The starting design was a 67-residue minibinder that laid two helices against a helical surface of its target, a bAvd-like domain-containing protein.

Target sequence: MNLHTIDEFNIPIFKKSYDLYKTLYSYRLAVPKQDRYTLWQKCEQTILDIVEGILLASQEPKNAKYSTLEQVSLKLNMARVFFRLAKEVKAIDNKKYVVLQTNVDEIGRMLSGWIKSTKE

Starting binder sequence: SLEEYIERLAELYRELYVLFKRLKKKVEEMDEAGASDEEIRAYIKRASRRFREVVQETIEVMRRMSQ

Here is the predicted structure of the unmutated complex.
């Protein structure tokens, strides 16, 4: 039985992080060409790393999940920094910035709850 | 202390901002001067070392704050 195909796709935090990646990808053509291969590529990779970390944590035993989820949390905080930087250098407008940070905040709340459950 | 970590994060963010603004300006100048995409990518790779160092330190400060 392949354990990581069924349970991972039903996890709400996975869906939220995957949807965030899709949103980033959809903004790519609106980002100035000068920022696409620099800042925006970094933003996209950071979110992909988060998606991958969530998948890994979903497959790990409880005692290993904590360390993996802490690394995901640090990457999420880096994403906040990169999105703020992207707004400040005008790679994205304020409307897109608010959408991205709102999504990051939602993922952050889910992640905090998951981390807490690994300690109990 | 928490205050010391917060002050350090603010300092690191300001450095990221400066580094990225310089990178963006240089790439724009290279593009306007007719530099090839390969030449621009090579510059980005060379110029990103300090940026990566600042990111790594930022992550480490955040890690310490969470403990």
């Amino acid at each position: 039985m392949n354990l990581h195909t069924i349970d991972e796709f039903n996890i709400p935090i996975f869906k939220k992080s995957y949807d965030l990646y899709k949103t980033l990808y959809s903004y790519r053509l609106a980002v100035p060409k000068q920022d696409r291969y620099t800042l925006w590529q970094k933003c996209e990779q950071t979110i992909l790393d988060i998606v991958e970390g969530i998948l890994l944590a979903s497959q790990e035993p409880k005692n290993a999940k904590y360390s993996t989820l802490e690394q995901v949390s640090l990457k999420l905080n880096m994403a906040r920094v990169f999105f703020r930087l992207a707004k400040e250098v005008k790679a994205i407008d304020n409307k897109k910035y608010v959408v991205l940070q709102t999504n990051v905040d939602e993922i952050g709340r889910m992640l905090s709850g998951w981390i807490k459950s690994t300690k109990e | 202390s928490l205050e010391e970590y917060i002050e350090r994060l603010a300092e690191l963010y300001r450095e990221l901002y400066v580094l990225f603004k310089r990178l963006k300006k240089k790439v724009e100048e290279m593009d306007e001067a007719g530099a090839s995409d390969e030449e621009i990518r090579a510059y980005i790779k060379r110029a990103s070392r300090r940026f990566r160092e600042v990111v790594q330190e930022t992550i480490e400060v955040m890690r310490r704050m969470s403990q």

All structures and binding effects described here were predicted by a model, and none was measured in an experiment.

On the binder's first helix, Tyr13, Tyr17 and Phe20 covered a largely hydrophobic patch that included target Leu39, Val81, Leu85 and Val89. Binder Tyr13 also formed a hydrogen bond with target Glu88, and binder Lys24 a salt bridge with target Asp35. On the second helix, Phe51, Val55, Thr58 and Ile59 lay along a nonpolar strip formed by target Phe82, Met78 and Leu74. Each trial altered the running best, initially this design, and was judged against it.

Trial 1 combined Phe20Met and Glu28Gln, and the model output indicated impaired binding to the target. Both positions were on the binder's first helix, where Phe20 had rested against target Thr38, Leu39, Leu85 and Val89, and Glu28 against target Gln34. The variant could not be placed reliably, so its new contacts were unknown. A flexible methionine may have filled the hydrophobic patch less well than a flat aromatic ring, although the loss of charge at position 28 could also have mattered. The starting design was retained.

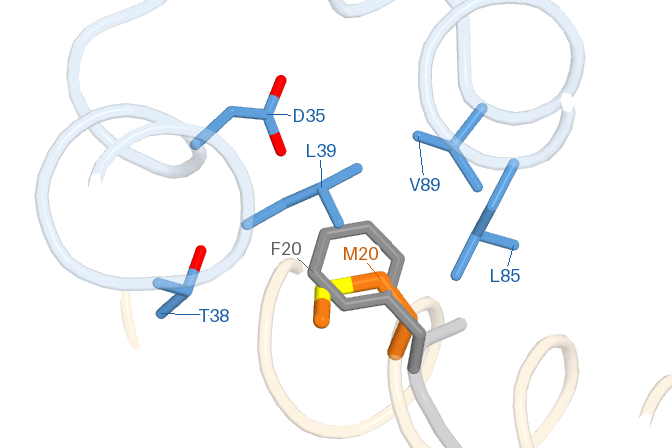
Phe20Met is shown with the old side chain in gray, the new one in orange, and target Asp35, Thr38, Leu39, Leu85 and Val89 in blue. Dashes in these pictures mark polar contacts in a single prediction; only those that persist from model to model count as bonds in the text.

In trial 2, due to Lys21Leu and Lys24Leu, the predicted interaction was severely undermined. On the first helix, Lys21 had touched target Val89, while Lys24 had paired with target Asp35 and donated a hydrogen bond to the backbone of target Val89. No dependable structure emerged for the variant. Leucine can make neither polar interaction, which offered a likely explanation, but the substitutions were not tested separately. Both were discarded.

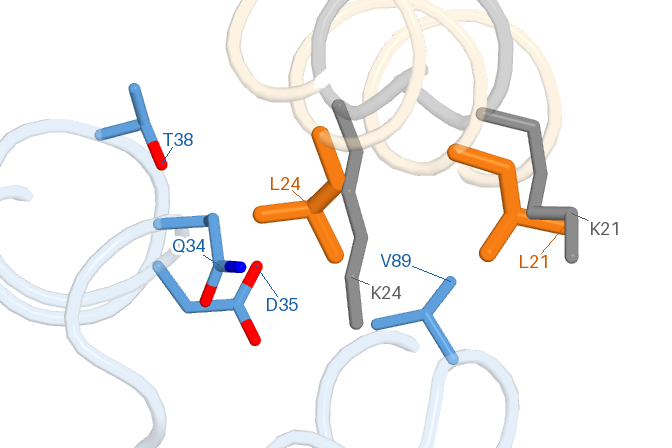
Lys21Leu and Lys24Leu are laid onto the earlier design's pose beside target Gln34, Asp35, Thr38 and Val89.

In trial 3, Arg52Asn and Met62Phe appeared in the model to improve binding to the target. On the second helix, Arg52 had made no lasting contact, whereas Asn52 formed a hydrogen bond with target Lys42. Binder Met62 had touched target Asn77, and Phe62 kept that contact while reaching target Met78 and Val81. Binder Phe51 also gained contact with target Leu85. A neutral amide plausibly suited the neighboring lysine better than another positive charge, and the ring seemed to cover more nonpolar surface. Either or both could have helped, and the pair entered the running best.

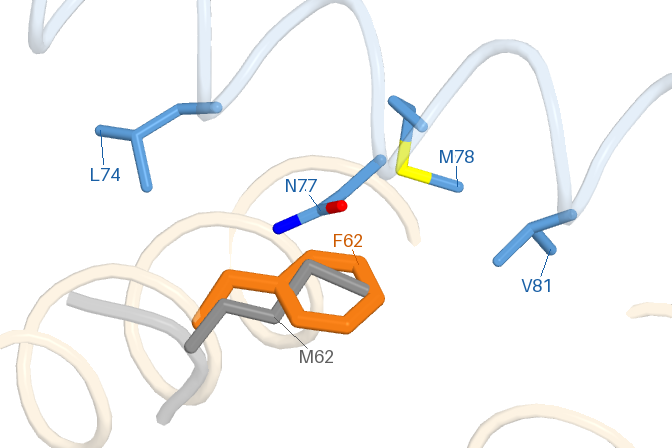
Met62Phe is shown with target Leu74, Asn77, Met78 and Val81.

With Leu23Arg and Phe62Leu in trial 4, the binder was predicted to hold the target far less firmly. Leu23, on the first helix, had leaned on target Thr38, and binder Phe62 had spanned target Asn77, Met78 and Val81. The variant's position was uncertain. A long, charged arginine may have fitted poorly at a packing position, and leucine may have covered less of the target than the ring had. Neither was kept.

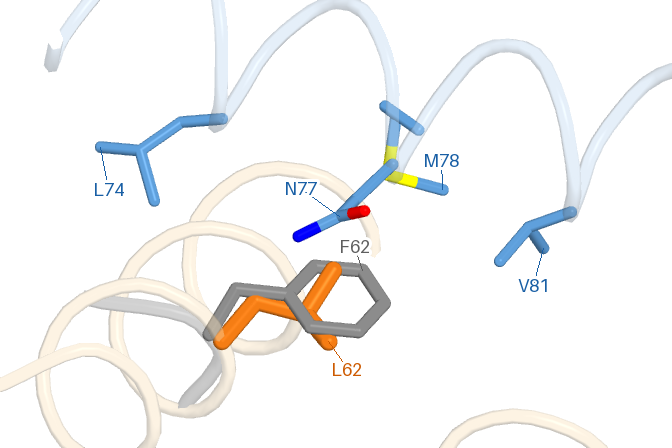
Phe62Leu is overlaid on the earlier design's pose near target Leu74, Asn77, Met78 and Val81.

In trial 5, Val55Leu alone made computed binding much weaker. Val55 had sat on the second helix against target Met78 and Phe82, and the model found no convincing arrangement for the variant. Leucine is also hydrophobic, but it is one carbon larger and branches farther from the backbone. The result suggested a closely fitted site where size and shape mattered as well as hydrophobicity. Valine stayed.

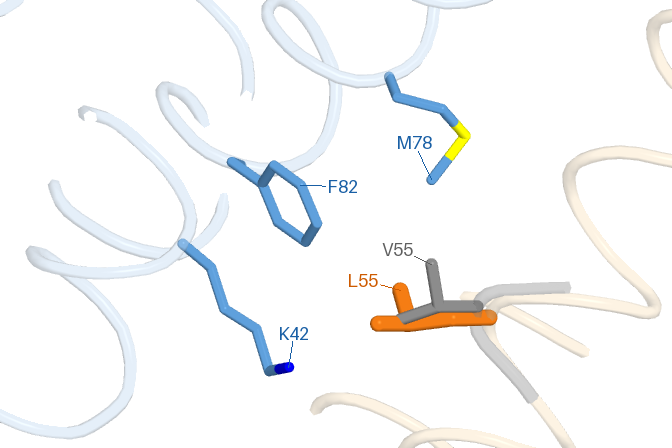
Val55Leu is shown with target Lys42, Met78 and Phe82.

For Leu16Tyr and Phe62Leu in trial 6, the model expected binding to fall sharply. Leu16, on the first helix, had only grazed target Met78 and Val81, both of which binder Phe62 contacted. The new contacts could not be established, but a light touch need not mean there is room for a tyrosine. Phe62Leu had now featured in two large setbacks, which cast suspicion on it without isolating its effect. The running best was unchanged.

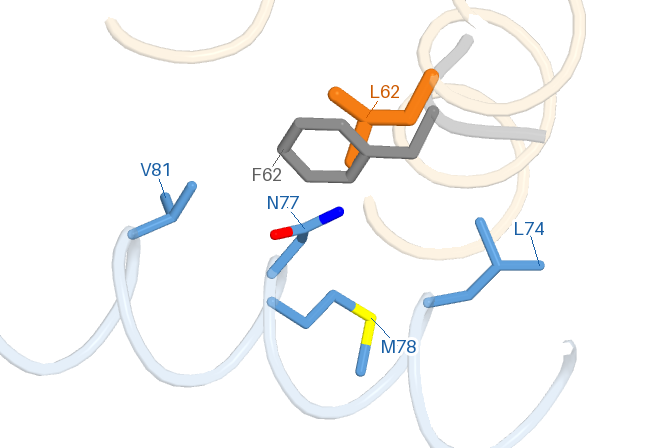
Phe62Leu is shown beside target Leu74, Asn77, Met78 and Val81.

Trial 7 paired Leu16Val with Asp37Val, and the model output showed greatly impaired binding. Asp37, on the second helix, had formed a salt bridge with target Lys33 and had both touched and hydrogen-bonded to target Tyr37. A valine side chain offers neither charge nor hydrogen bonding, and at position 16 it would shorten a residue that scarcely reached the target already. Both were possible causes, with no trustworthy structure to distinguish them, and the pair was dropped.

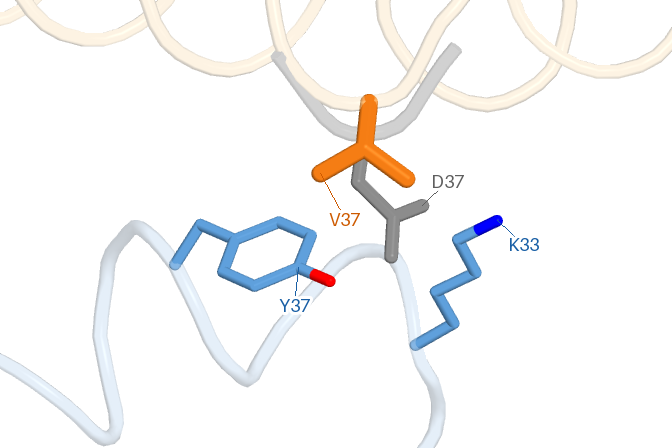
Asp37Val is laid onto the earlier design's pose next to target Lys33 and Tyr37.

In trial 8, due to Tyr17Met and Ile40Gln, the modelled interaction was badly undermined. Tyr17, on the first helix, had covered target Leu85 and Val89, while Ile40, on the second, had just brushed target Lys33 and Tyr37. How the variant sat was unresolved. Losing a broad ring over the hydrophobic patch may have been costly, as may putting a polar amide in place of isoleucine. Neither substitution was carried forward.

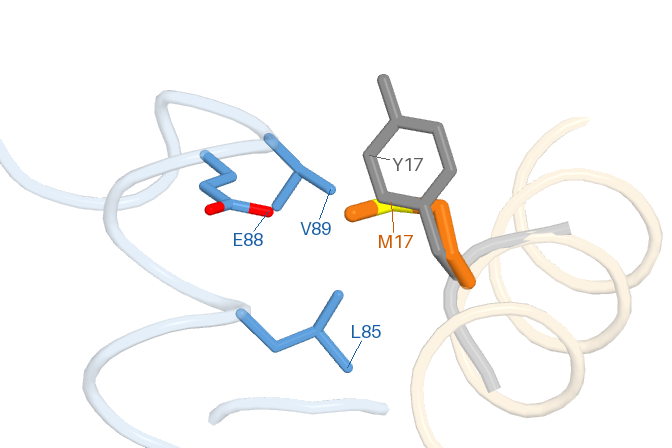
Tyr17Met is shown with target Leu85, Glu88 and Val89.

In trial 9, Phe62Trp and Arg63Met appeared to impair predicted binding severely. Near the end of the second helix, Phe62 had lain against target Asn77, Met78 and Val81, and Arg63 against target Leu74. The model could not settle on a placement for the variant. Tryptophan may have been too bulky for a site that accepted phenylalanine, or the charge of arginine may have been useful at the edge of the interface. The running best kept both earlier residues.

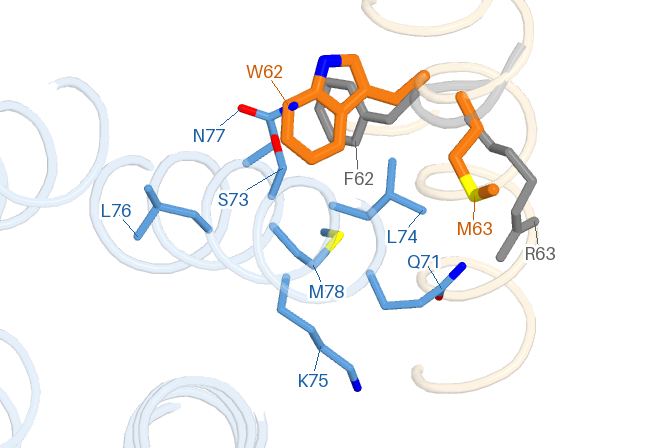
Phe62Trp and Arg63Met are overlaid on the earlier design's pose near target residues including Gln71, Leu74, Asn77 and Met78.

With Tyr13His and Thr58Trp in trial 10, the binder was expected to hold the target much less firmly. Binder Tyr13 had stretched across target Val81, Arg84, Leu85 and Glu88, forming a hydrogen bond with the glutamate, and binder Thr58 had touched target Met78. No reliable contacts were available for the variant. The shorter histidine may have failed to match tyrosine's reach, while tryptophan may have crowded a space occupied by a small residue. Both were set aside.

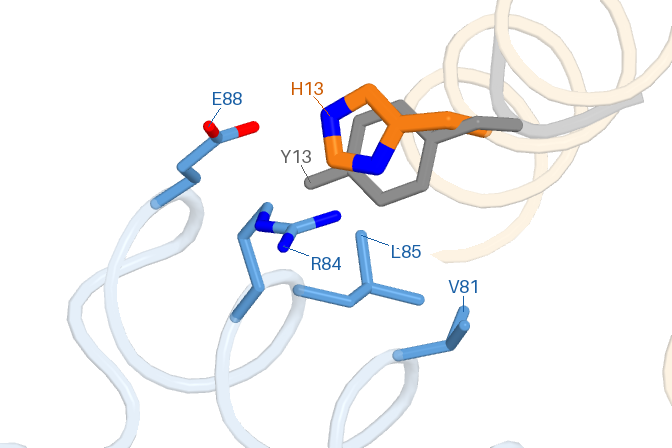
Tyr13His is laid onto the earlier design's pose beside target Val81, Arg84, Leu85 and Glu88.

In trial 11, Leu23Asn and Glu28Ser made predicted binding far weaker. On the first helix, Leu23 had met target Thr38, and Glu28 had touched target Gln34 and hydrogen-bonded to it. The variant's fit remained undetermined. Those contacts may have suffered, and because asparagine and serine favor helices less than the residues they replaced, the helix itself may have been less stable. The pair was rejected.

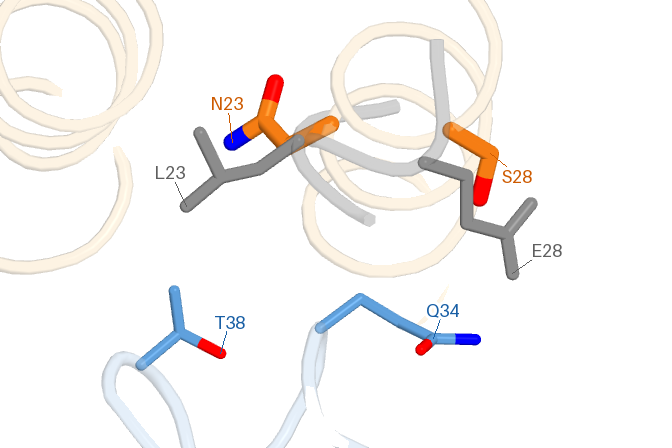
Leu23Asn and Glu28Ser are shown with target Gln34 and Thr38.

For Ile59Met in trial 12, the model expected binding to rise. Ile59, on the second helix, had contacted target Leu74 and Met78. Methionine preserved both contacts and also reached target Lys75. Its longer, unbranched side chain probably followed this surface more easily, and the carbon chain of a lysine can serve as a nonpolar partner despite its charged tip. As the only substitution, Ile59Met could take the credit, and it joined the running best.

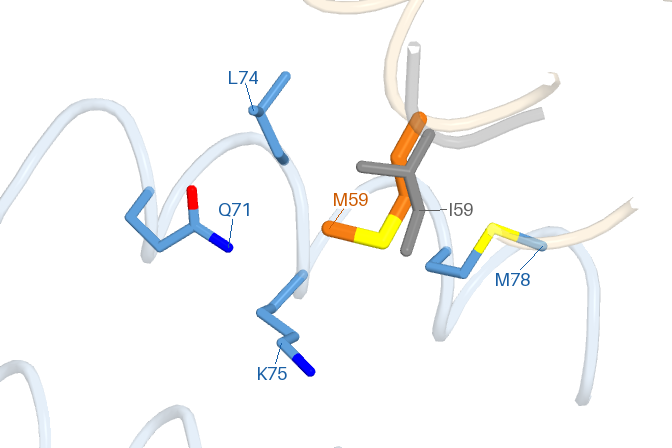
Ile59Met is shown with target Gln71, Leu74, Lys75 and Met78.

Trial 13 brought together Val27Lys and Val55Ile, and the model output pointed to heavily impaired binding. Val27, on the first helix, had touched target Gln34, and binder Val55 had rested on target Met78 and Phe82. The variant yielded no credible complex. Lysine may have brought an unwelcome positive charge near target Lys33, while isoleucine, like leucine before it, may have been too large at position 55. Both valines remained.

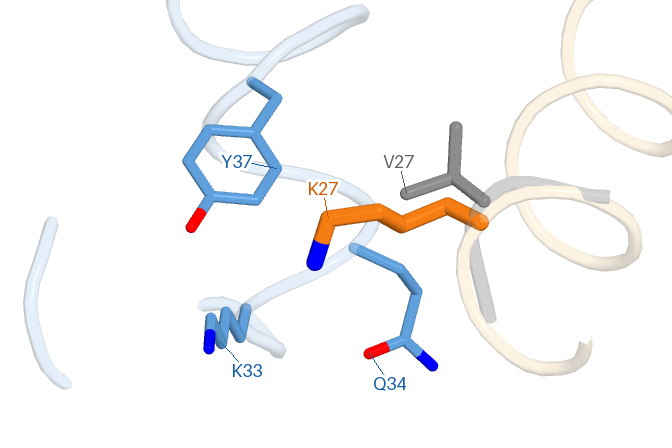
Val27Lys is overlaid on the earlier design's pose near target Lys33, Gln34 and Tyr37.

In trial 14, due to Leu23Ser, the computed interaction was undermined. Leucine had packed against target Thr38, whereas serine made no consistent contact. Elsewhere, binder Lys24 lost its contact with target Gln34 and its hydrogen bond to the backbone of target Val89, and binder Phe51 parted from target Leu85. This single substitution suggested that Leu23 helped seat other residues as well as making its own modest contact. Leucine was retained.

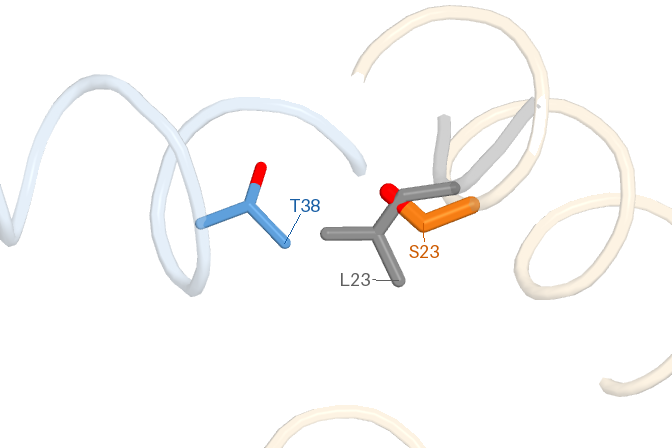
Leu23Ser is shown beside target Thr38.

In trial 15, Glu28Ala and Ile44Val appeared to improve modelled binding greatly. In the running best, Glu28 had only skimmed target Gln34, and alanine did the same. On the second helix, Ile44 had contacted target Tyr37 and Thr38, while Val44 kept only Thr38, and binder Asp37 gained packing against target Tyr37. These small shifts did not explain so large a gain. Alanine may have steadied the first helix, or the smaller valine may have let its neighbors settle closer. Both passed into the running best.

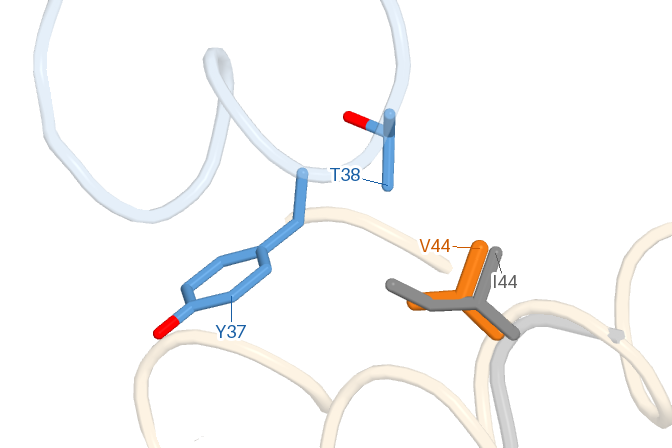
Ile44Val is shown with target Tyr37 and Thr38.

With Phe51Ile and Thr58Ala in trial 16, the binder was predicted to hold the target more firmly. On the second helix, Phe51 had lain against target Phe82, whereas Ile51 merely brushed target Lys42. Ala58 maintained the contact that threonine had made with target Met78. On the first helix, Leu16 gained target Leu85, and Phe20 gained target Lys42 and Phe82 while giving up target Val89. Trimming one helix may thus have allowed the other to fit better, though the share of each substitution was unknown. This variant became the running best.

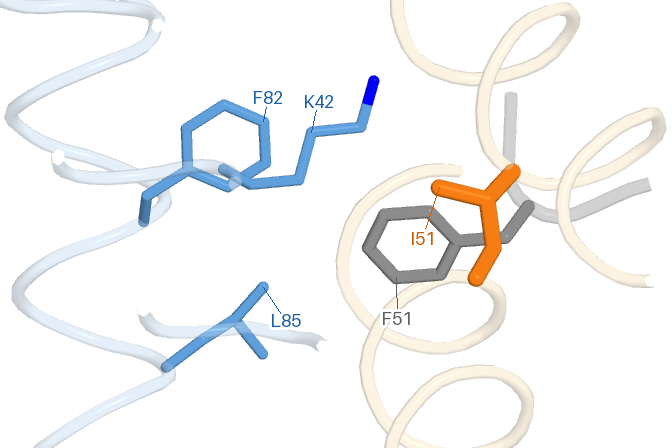
Phe51Ile is shown with target Lys42, Phe82 and Leu85.

In trial 17, Val27Trp and Val55Tyr made binding much weaker in the prediction. Binder Trp27 kept valine's contacts with target Gln34 and Tyr37 and added target Thr38. Binder Tyr55 kept target Met78 and Phe82, reached target Lys42, and formed hydrogen bonds with target Thr46 and Lys75. Binder Tyr17 also gained target Glu88. However, binder Leu16, Phe20 and Asp31 lost their respective contacts with target Leu85, Lys42 and Lys33. The large rings may have made their own contacts at the expense of the overall fit, and neither was adopted.

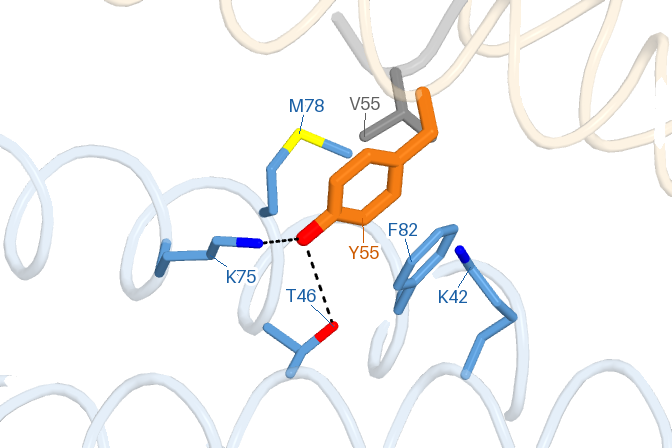
Val55Tyr is shown with target Lys42, Thr46, Lys75, Met78 and Phe82.

The overall best was the design from trial 16, which carried Glu28Ala, Ile44Val, Phe51Ile, Arg52Asn, Thr58Ala, Ile59Met and Met62Phe. It was predicted to bind far better than the starting design, and its interface was modelled with confidence.

Final binder sequence: SLEEYIERLAELYRELYVLFKRLKKKVAEMDEAGASDEEIRAYVKRASRRINEVVQEAMEVFRRMSQ

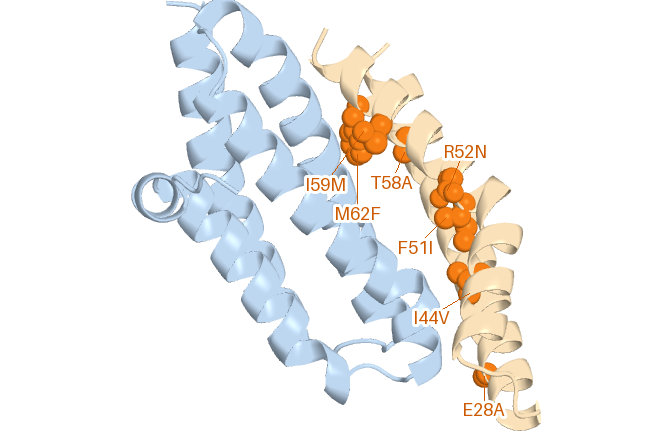
The whole final complex is shown with the target in pale blue, the binder in pale orange, and the side chains that differ from the start as orange spheres.

Taken together, the predictions favored a binder that covered the target's hydrophobic surface with closely fitted side chains. On the first helix, that meant aromatic Tyr13, Tyr17 and Phe20 around target Leu85, supported by Leu16, with Leu23 against target Thr38. On the second, it meant a compact Val55 against target Met78 and Phe82, a flexible Met59 along target Leu74, Lys75 and Met78, and an aromatic Phe62 over target Asn77, Met78 and Val81. The evidence was most direct at binder positions 23, 55 and 59, which were each changed alone, while the other preferences were inferred from paired substitutions.

Around this core, the favored design matched the target's polar groups. Binder Lys24 and Asp31 formed salt bridges with target Asp35 and Lys33, respectively, and binder Tyr13, Asp37 and Asn52 formed hydrogen bonds with target Glu88, Tyr37 and Lys42. Smaller side chains fared well, in pairs, at binder positions 28, 44, 51 and 58. The predictions disfavored variants that enlarged Val55, made position 23 polar, replaced Phe62 with leucine or tryptophan, exchanged Lys24 or Asp37 for a hydrophobic residue, or put large rings at positions 16, 27 or 58.